# Reading a two-helix minibinder against a DUF6455 family protein, swap by swap

Target, a DUF6455 family protein from *Sulfitobacter sediminilitoris* (possibly just one domain of it): MGPSMSEDWIRRFDERMALWRSMRSVTGAELAYGRHSKDVQEDIRKGIITCHECSATRACRLWLADAAQGTPPPFFCPNRERFIRLSEMASVH

Starting binder, a 79-residue minibinder: QQEEEEEEEERKFLIEELKELLKIFRKFLREAPQKMSEEELREIMRIIARRLVRRALGLPLSEEEIEEILDEVMEALEQ

Predicted complex (target, then binder):
Amino acid sequence: MGPSMSEDWIRRFDERMALWRSMRSVTGAELAYGRHSKDVQEDIRKGIITCHECSATRACRLWLADAAQGTPPPFFCPNRERFIRLSEMASVH
Amino acid sequence: QQEEEEEEEERKFLIEELKELLKIFRKFLREAPQKMSEEELREIMRIIARRLVRRALGLPLSEEEIEEILDEVMEALEQ
Repeated sequence: MGPSMSEDWIRRFDERMALWRSMRSVTGAELAYGRHSKDVQEDIRKGIITCHECSATRACRLWLADAAQGTPPPFFCPNRERFIRLSEMASVH
Repeated sequence: QQEEEEEEEERKFLIEELKELLKIFRKFLREAPQKMSEEELREIMRIIARRLVRRALGLPLSEEEIEEILDEVMEALEQ
């Protein structure tokens, strides 16, 4: 029994969201519990869309498998500058 | 009181961000090679909305609020 088209789409969405979360965690781009500025919320929205459209997901998974916590984002990542920006904001805590 | 006002403004802005995300995903789904009915599209959009609310935005919305947002997003014109 193969998955339906909707199941395939949702699986792809879930994979991209998992990569987004993992990259934020590894790169230190998760902000502390609390409120986010409008700029941060906009960056989160744009970052989610960028990961959904990303063509480098295999490289992302392989990089994440070996990355140490606190590692800067890889050069292939289309969200690289966004993760750098968010991690700088998170370090204020 | 100031804290409550900031929470309401953050919530309003997060709802607008959710709407924008949903409009973008609606476009992705309609541009997909395989066509789907409007009913199928809405069902997928509901699942996406729940996941964004719970897993990405941390926005505490009820199911009724999610349905209201979906109604607005699905009726919005694409220009």

Nothing here has been measured in a lab: the structures are computed, and each effect is called from how a structure prediction model scores the interface.

## Helix 1 of the binder, around target W9

The first variant makes three swaps in the binder's first helix: L to M at position 14, E to V at position 20 and L to A at position 29. In the parent sequence, here the starting binder, L14 has no steady contact with the target, E20 rests on target R45, and L29 sits against target W9. The triple swap on the target: probable impairment, and a large one by prediction. The model no longer places the binder with confidence, so there are no new contacts to read. Shrinking L29 beside a tryptophan could plausibly hurt, but three swaps made together can't be told apart. The parent sequence stays as it was.

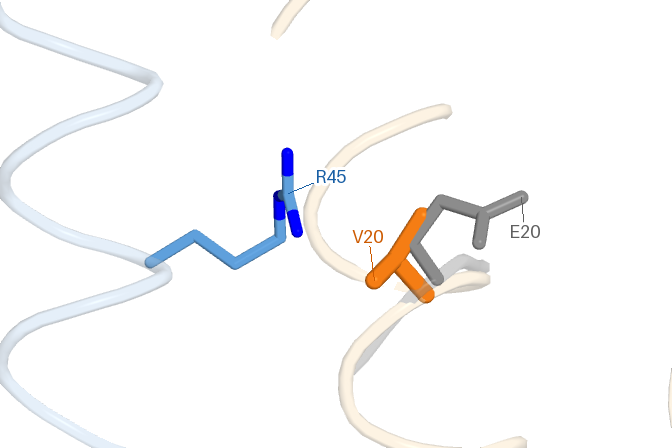
E to V at position 20, with the variant laid onto the earlier design's pose; the old side chain is gray, the new one orange, and target R45 blue. Dashes in these pictures mark polar contacts in a single prediction; only those that persist from model to model count as bonds in the text.

The next variant changes position 29 alone, L to N. The residue at stake is again the leucine that lies against target W9. Binding of the target by this binder after L to N at position 29 is predicted to deteriorate badly. Confidence in the pose is lost here too. With only one swap, the inference is cleaner: a polar amide is a poor replacement for a greasy side chain facing a large aromatic ring. The leucine stays.

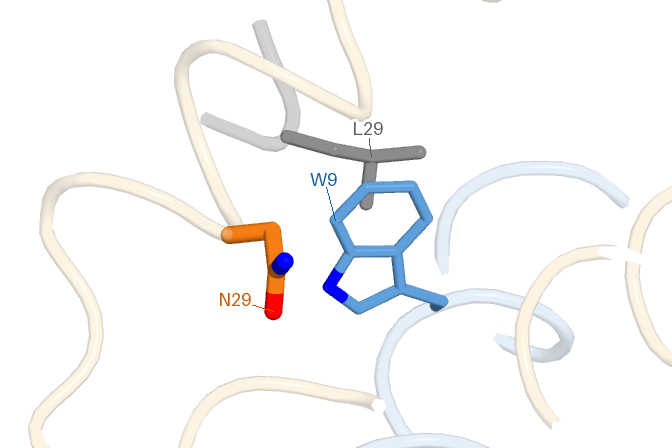
L to N at position 29, with target W9.

Same position, different character: L to I at position 29. This trades one greasy side chain for another of the same size but a different shape, still facing target W9. On this prediction, the swap would make binding no different. I29 keeps the contact with W9, which fits the idea that what counts here is being hydrophobic. A tie doesn't replace the parent sequence, so L29 is kept.

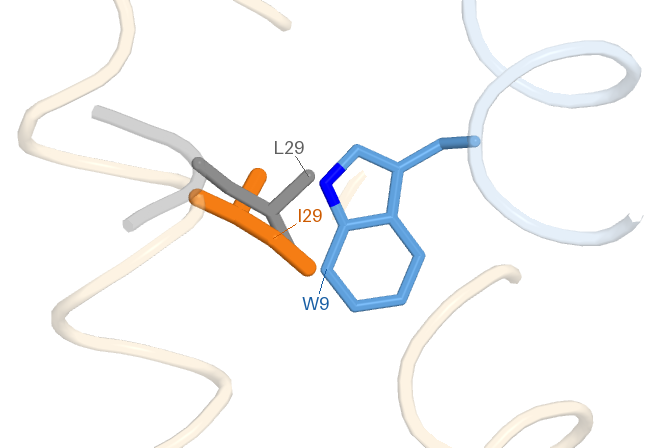
L to I at position 29, with target W9.

Another triple: E to R at position 6, L to F at position 29 and R to Q at position 55. In the parent sequence E6 forms a salt bridge with target R35, L29 touches target W9, and R55, on the binder's second helix, forms a salt bridge with target D14. The binder with these three swaps is predicted to match the running best. R6 has no steady contact, as you'd expect of one positive charge facing another. F29 still covers W9, now joined by the binder's A32, while F25 and I48 let go of it. Q55 leaves D14 and lies against target R21. Gains and losses may be cancelling out, but the set can't show that. None of the three is carried forward.

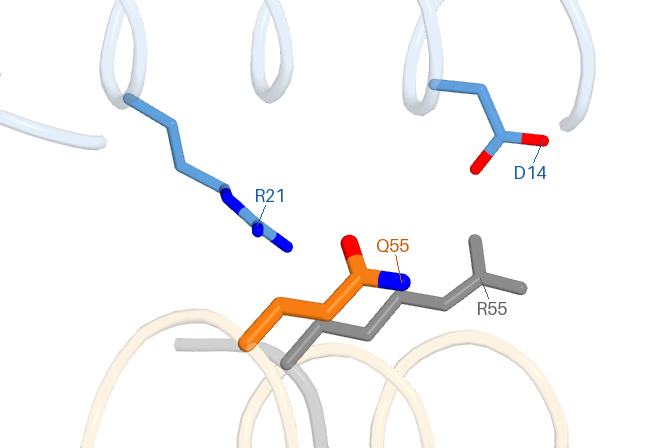
R to Q at position 55, with target D14 and R21.

## The binder's loop and the charged residues of the target

Now the loop between the binder's helices: P to L at position 33. The proline has no steady contact with the target. Carrying L at position 33, the binder forms an interaction with the target that is predicted to be stronger than that of the running best. L33 now reaches target M5 and S6, and a hydrophobic side chain next to a methionine is a sensible source of the gain. There is some reshuffling as well: E10 moves from target R35 to H36 and the backbone of G34, hydrogen bonding to both, and E20 loses its contact with R45. P to L at position 33 is carried forward.

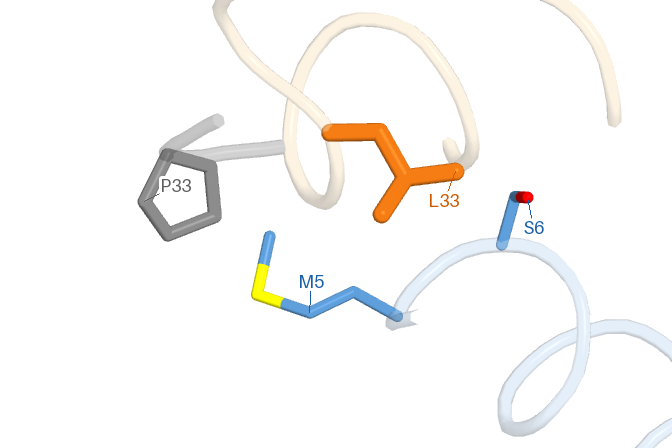
P to L at position 33, with the old binder laid onto the new pose, and target M5 and S6.

Back on helix 1, the swap is E to Y at position 17. E17 lies along target Q41 and R45 and forms a salt bridge with R45. E to Y at position 17 on the target: probable impairment, again predicted to be large. No trustworthy pose comes back, so the new contacts are unknown. The likely reason is charge: tyrosine can't supply the negative charge that E17 offers to R45. E17 stays in the parent sequence.

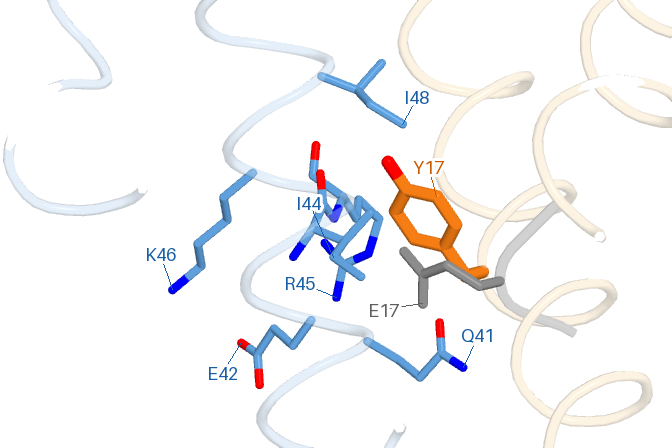
E to Y at position 17, with the variant laid onto the earlier design's pose, and target Q41, E42, I44, R45, K46 and I48.

Position 55 again, this time by itself: R to N. In the parent sequence R55 forms a salt bridge with target D14. Binding of the target by this binder after R to N at position 55 is predicted to improve by a large margin. N55 gives up D14 and instead contacts and hydrogen bonds to target R21. One possible reason is that a neutral, polar side chain suits a spot beside R21 better than a second positive charge does. Elsewhere, E10 returns to its salt bridge with target R35, E17 touches Y33, and F28 touches E53. R to N at position 55 joins the parent sequence.

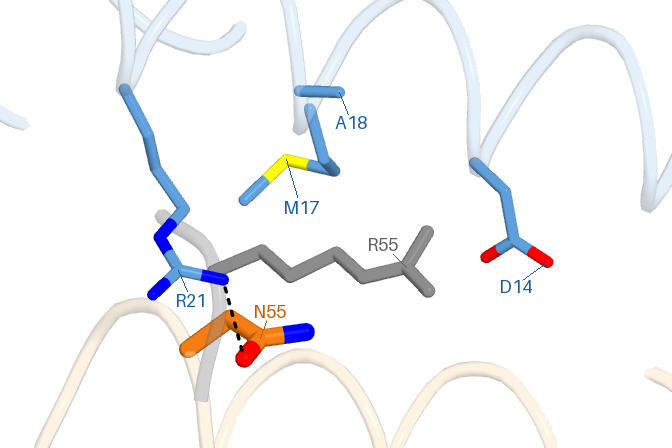
R to N at position 55, with target D14, M17, A18 and R21.

Next is E to A at position 20. In this parent sequence E20 makes only a light contact with target R45. On this prediction, the swap would make binding weaker. A20 also grazes R45, so the contacts themselves don't explain the drop; alanine's small size, leaving less to cover the arginine, is a tentative guess. The glutamate is kept.

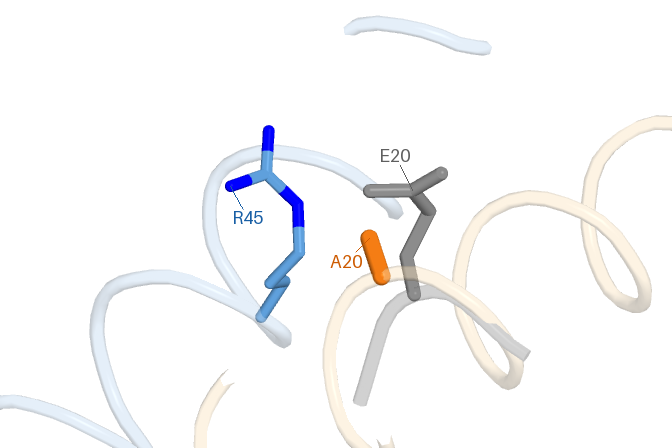
E to A at position 20, with target R45.

## Both helices across the target's hydrophobic residues

This variant combines F to M at position 13, E to S at position 16 and A to I at position 56. Beforehand, F13 lies against target Q41, E16 has no steady contact, and A56 lightly touches target M17, Y33 and I48. The binder with all three swaps is predicted to outbind the running best. M13 keeps Q41 and adds target G34, S16 still has no steady contact, and I56 settles against target M17 and R21. N55 still hydrogen bonds to R21, but now through its backbone. E17 regains Q41, and L21 gains I48. The extra hydrophobic surface of I56 is a reasonable suspect, but the gain belongs to the set. All three swaps are carried forward.

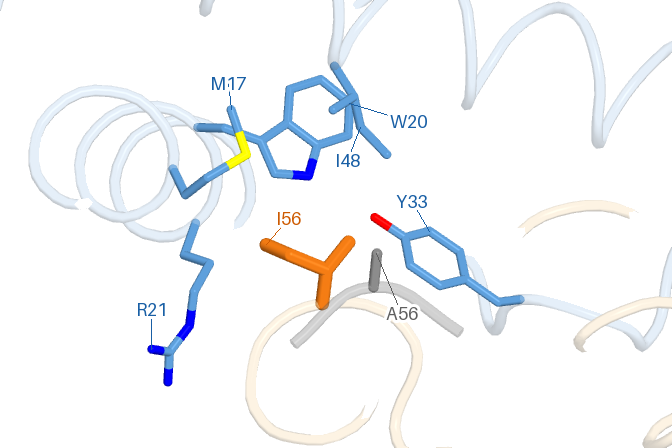
A to I at position 56, with target M17, W20, R21, Y33 and I48.

On helix 2, the swap is I to L at position 48. I48 sits against target W9 and F13. Carrying L at position 48, the binder forms an interaction with the target that is predicted to match that of the running best. L48 touches the same two aromatics, as a side chain of equal size and greasiness might be expected to. N55's backbone hydrogen bond to target R21 drops out, without visible cost. I48 remains.

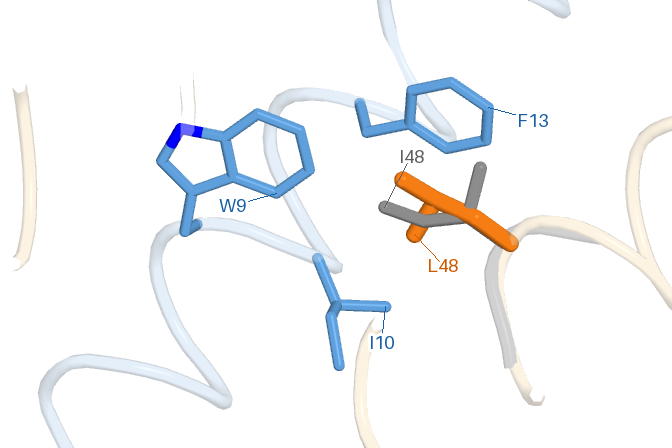
I to L at position 48, with target W9, I10 and F13.

A triple among the hydrophobic positions: L to I at position 21, I to M at position 47 and L to A at position 52. In the parent sequence L21 contacts target R45 and I48, I47 contacts target I10, and L52 contacts target F13. The triple swap on the target: probable impairment, predicted to be large. The confident pose is gone, so no new contacts can be described. L52 to alanine removes the most side chain, opposite a phenylalanine, which makes it a suspect and no more than that. All three original residues stay.

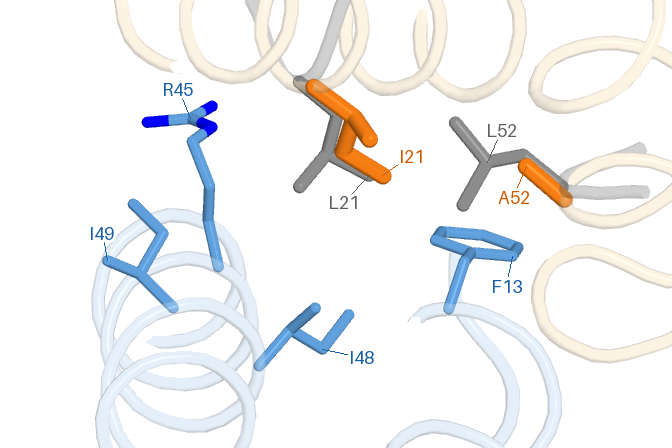
L to I at position 21 and L to A at position 52, with target F13, R45, I48 and I49.

L to I at position 29 gets a second look, now in the updated parent sequence, where L29 still lies against target W9. Binding of the target by this binder after the swap is predicted to remain comparable. I29 holds W9, although the binder's I48 loses its own contact with that tryptophan. The tie agrees with the earlier one: either hydrophobic shape seems to serve. L29 is retained.

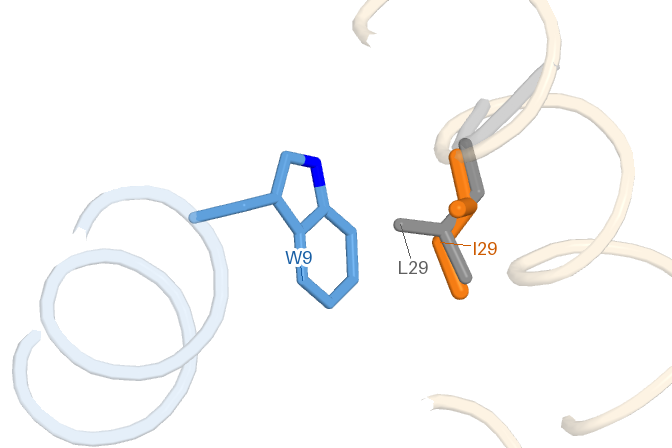
L to I at position 29 in the updated parent sequence, with target W9.

Then I to M at position 44, at the start of the contacts made by helix 2. I44 touches target S6 and I10. On this prediction, the swap would make binding no different. The longer M44 keeps both and adds W9, while N55 loses its contact with target R21. Both side chains are hydrophobic, which may be all this position asks for. I44 stays.

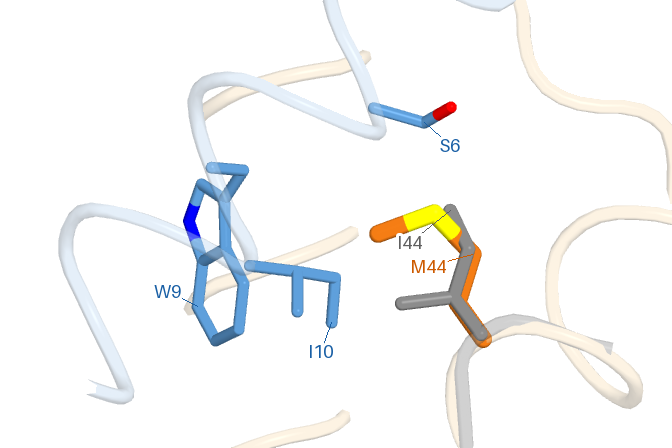
I to M at position 44, with target S6, W9 and I10.

## Around the rim: target R45, I49, R35, M5 and D14

E to V at position 20 now comes alone. E20 rests on target R45 in the parent sequence. The binder with this swap is predicted to match the running best. V20 also rests on R45, so a negative charge doesn't seem essential here; enough side chain to cover the arginine may do. The glutamate is kept.

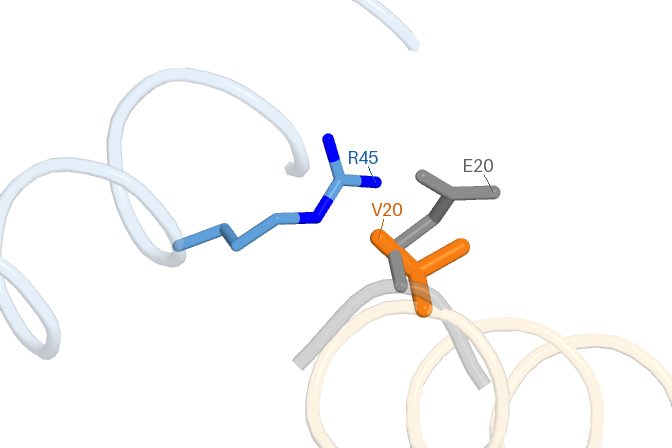
E to V at position 20 on its own, with target R45.

A few residues along, the swap is I to V at position 24. I24 contacts target R45 and I49. Carrying V at position 24, the binder forms an interaction with the target that is predicted to match that of the running best. The slightly smaller valine keeps I49 but loses R45, and the binder's F25 loses I49. Staying hydrophobic is probably what preserves the result. I24 remains.

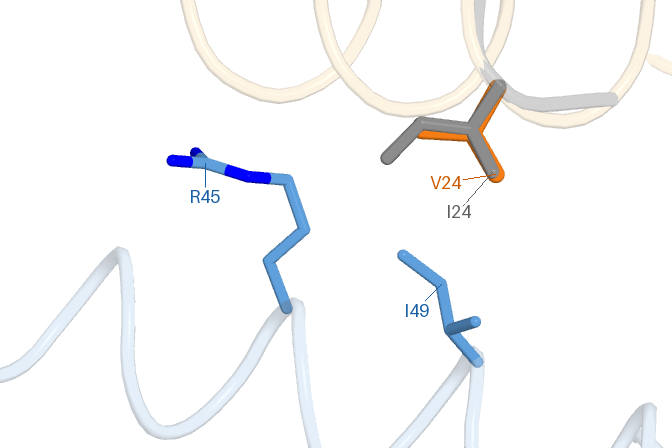
I to V at position 24, with target R45 and I49.

At position 10, the swap is E to Y. E10 touches target G34 and R35 and forms a salt bridge with R35. E to Y at position 10 on the target: probable wash, by prediction. Y10 still touches both residues, and its side chain hydrogen bonds to the backbone of target Y33. The binder's E7 picks up a salt bridge with R35, which may compensate for the lost charge. L14 loses G34, and E17 loses Q41. E10 stays.

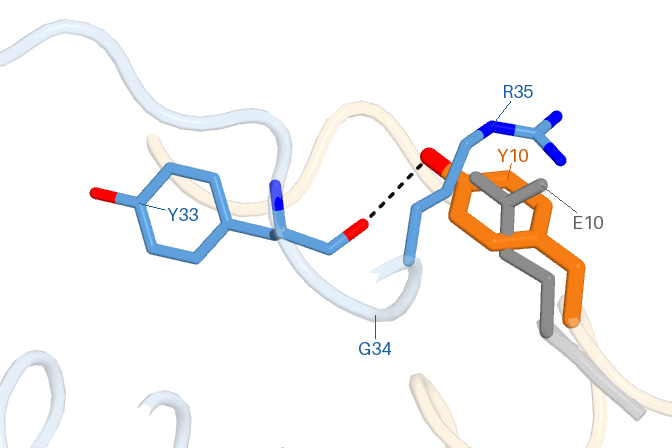
E to Y at position 10, with target Y33, G34 and R35.

In the loop, L to M at position 33 follows up the leucine already carried forward. L33 contacts target M1, M5 and S6. Binding of the target by this binder after L to M at position 33 is predicted to remain comparable. M33 keeps M5 and S6 and trades M1 for W9. One flexible hydrophobic side chain seems about as good as the other. L33 is kept.

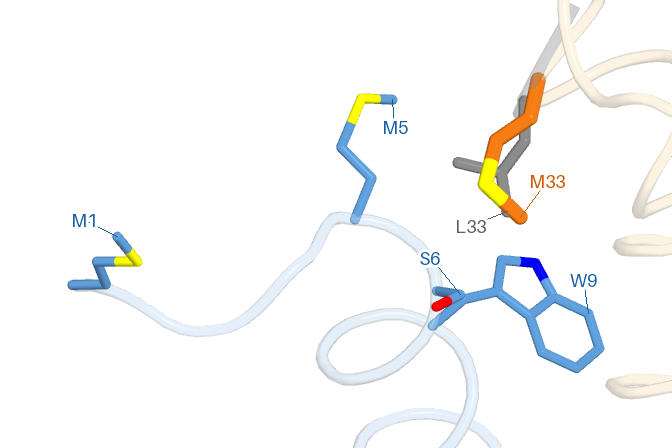
L to M at position 33, with target M1, M5, S6 and W9.

On helix 2, the swap is R to M at position 51. R51 touches target F13 and D14 and forms a salt bridge with D14. On this prediction, the swap would make binding weaker. M51 still touches both residues, but it has no charge to offer D14, which is the likeliest reason for the drop. F25 and I56 each gain target I48, and M13 loses G34. R51 stays.

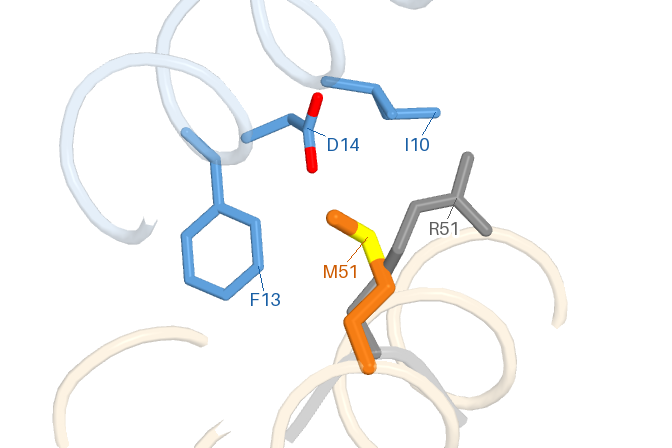
R to M at position 51, with target I10, F13 and D14.

That leaves the overall best as the starting binder plus P to L at position 33, R to N at position 55, F to M at position 13, E to S at position 16 and A to I at position 56. It is predicted to bind far better than the start.

Final binder: QQEEEEEEEERKMLISELKELLKIFRKFLREALQKMSEEELREIMRIIARRLVRNILGLPLSEEEIEEILDEVMEALEQ

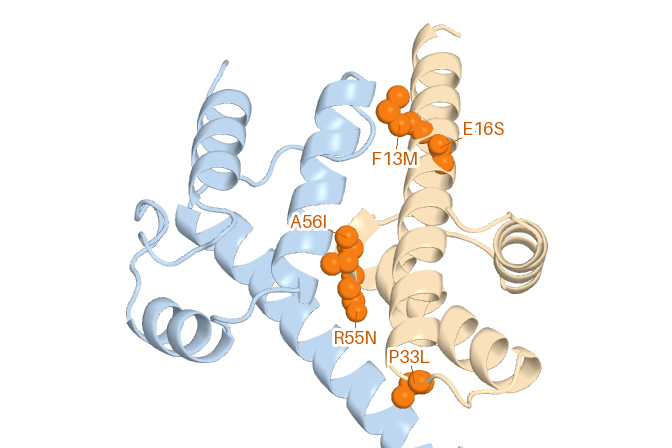
The whole final complex, with the target in pale blue, the binder in pale orange, and the side chains that differ from the start as orange spheres.

## What this target wants from a binder

The predictions favor a hydrophobic stripe across both binder helices, facing target W9, I10, F13, I48 and I49. Binder F25, F28, L29, I44, I47, I48 and L52 supply most of it. Positions 24, 44 and 48 tolerate a close hydrophobic substitute. Position 29 accepts leucine or isoleucine, and phenylalanine came through in a combination, but asparagine is costly. Avoid broad changes at 21, 47 and 52 together; which of them matters most is unresolved.

Charge matters in particular places. Keep R51 for target D14. Keep an acid at position 17 for target R45, and avoid tyrosine there. Position 20, also facing R45, accepts glutamate or valine, but alanine looks too small. At position 10, glutamate and tyrosine come out level beside target G34 and R35.

In the loop, position 33 favors leucine or methionine over proline, near target M5 and S6. At position 55, asparagine beside target R21 is strongly favored over arginine; glutamine was tried only in a mixed set that came out level. Methionine at 13, serine at 16 and isoleucine at 56 are favored as a group, with no telling how much each one contributes.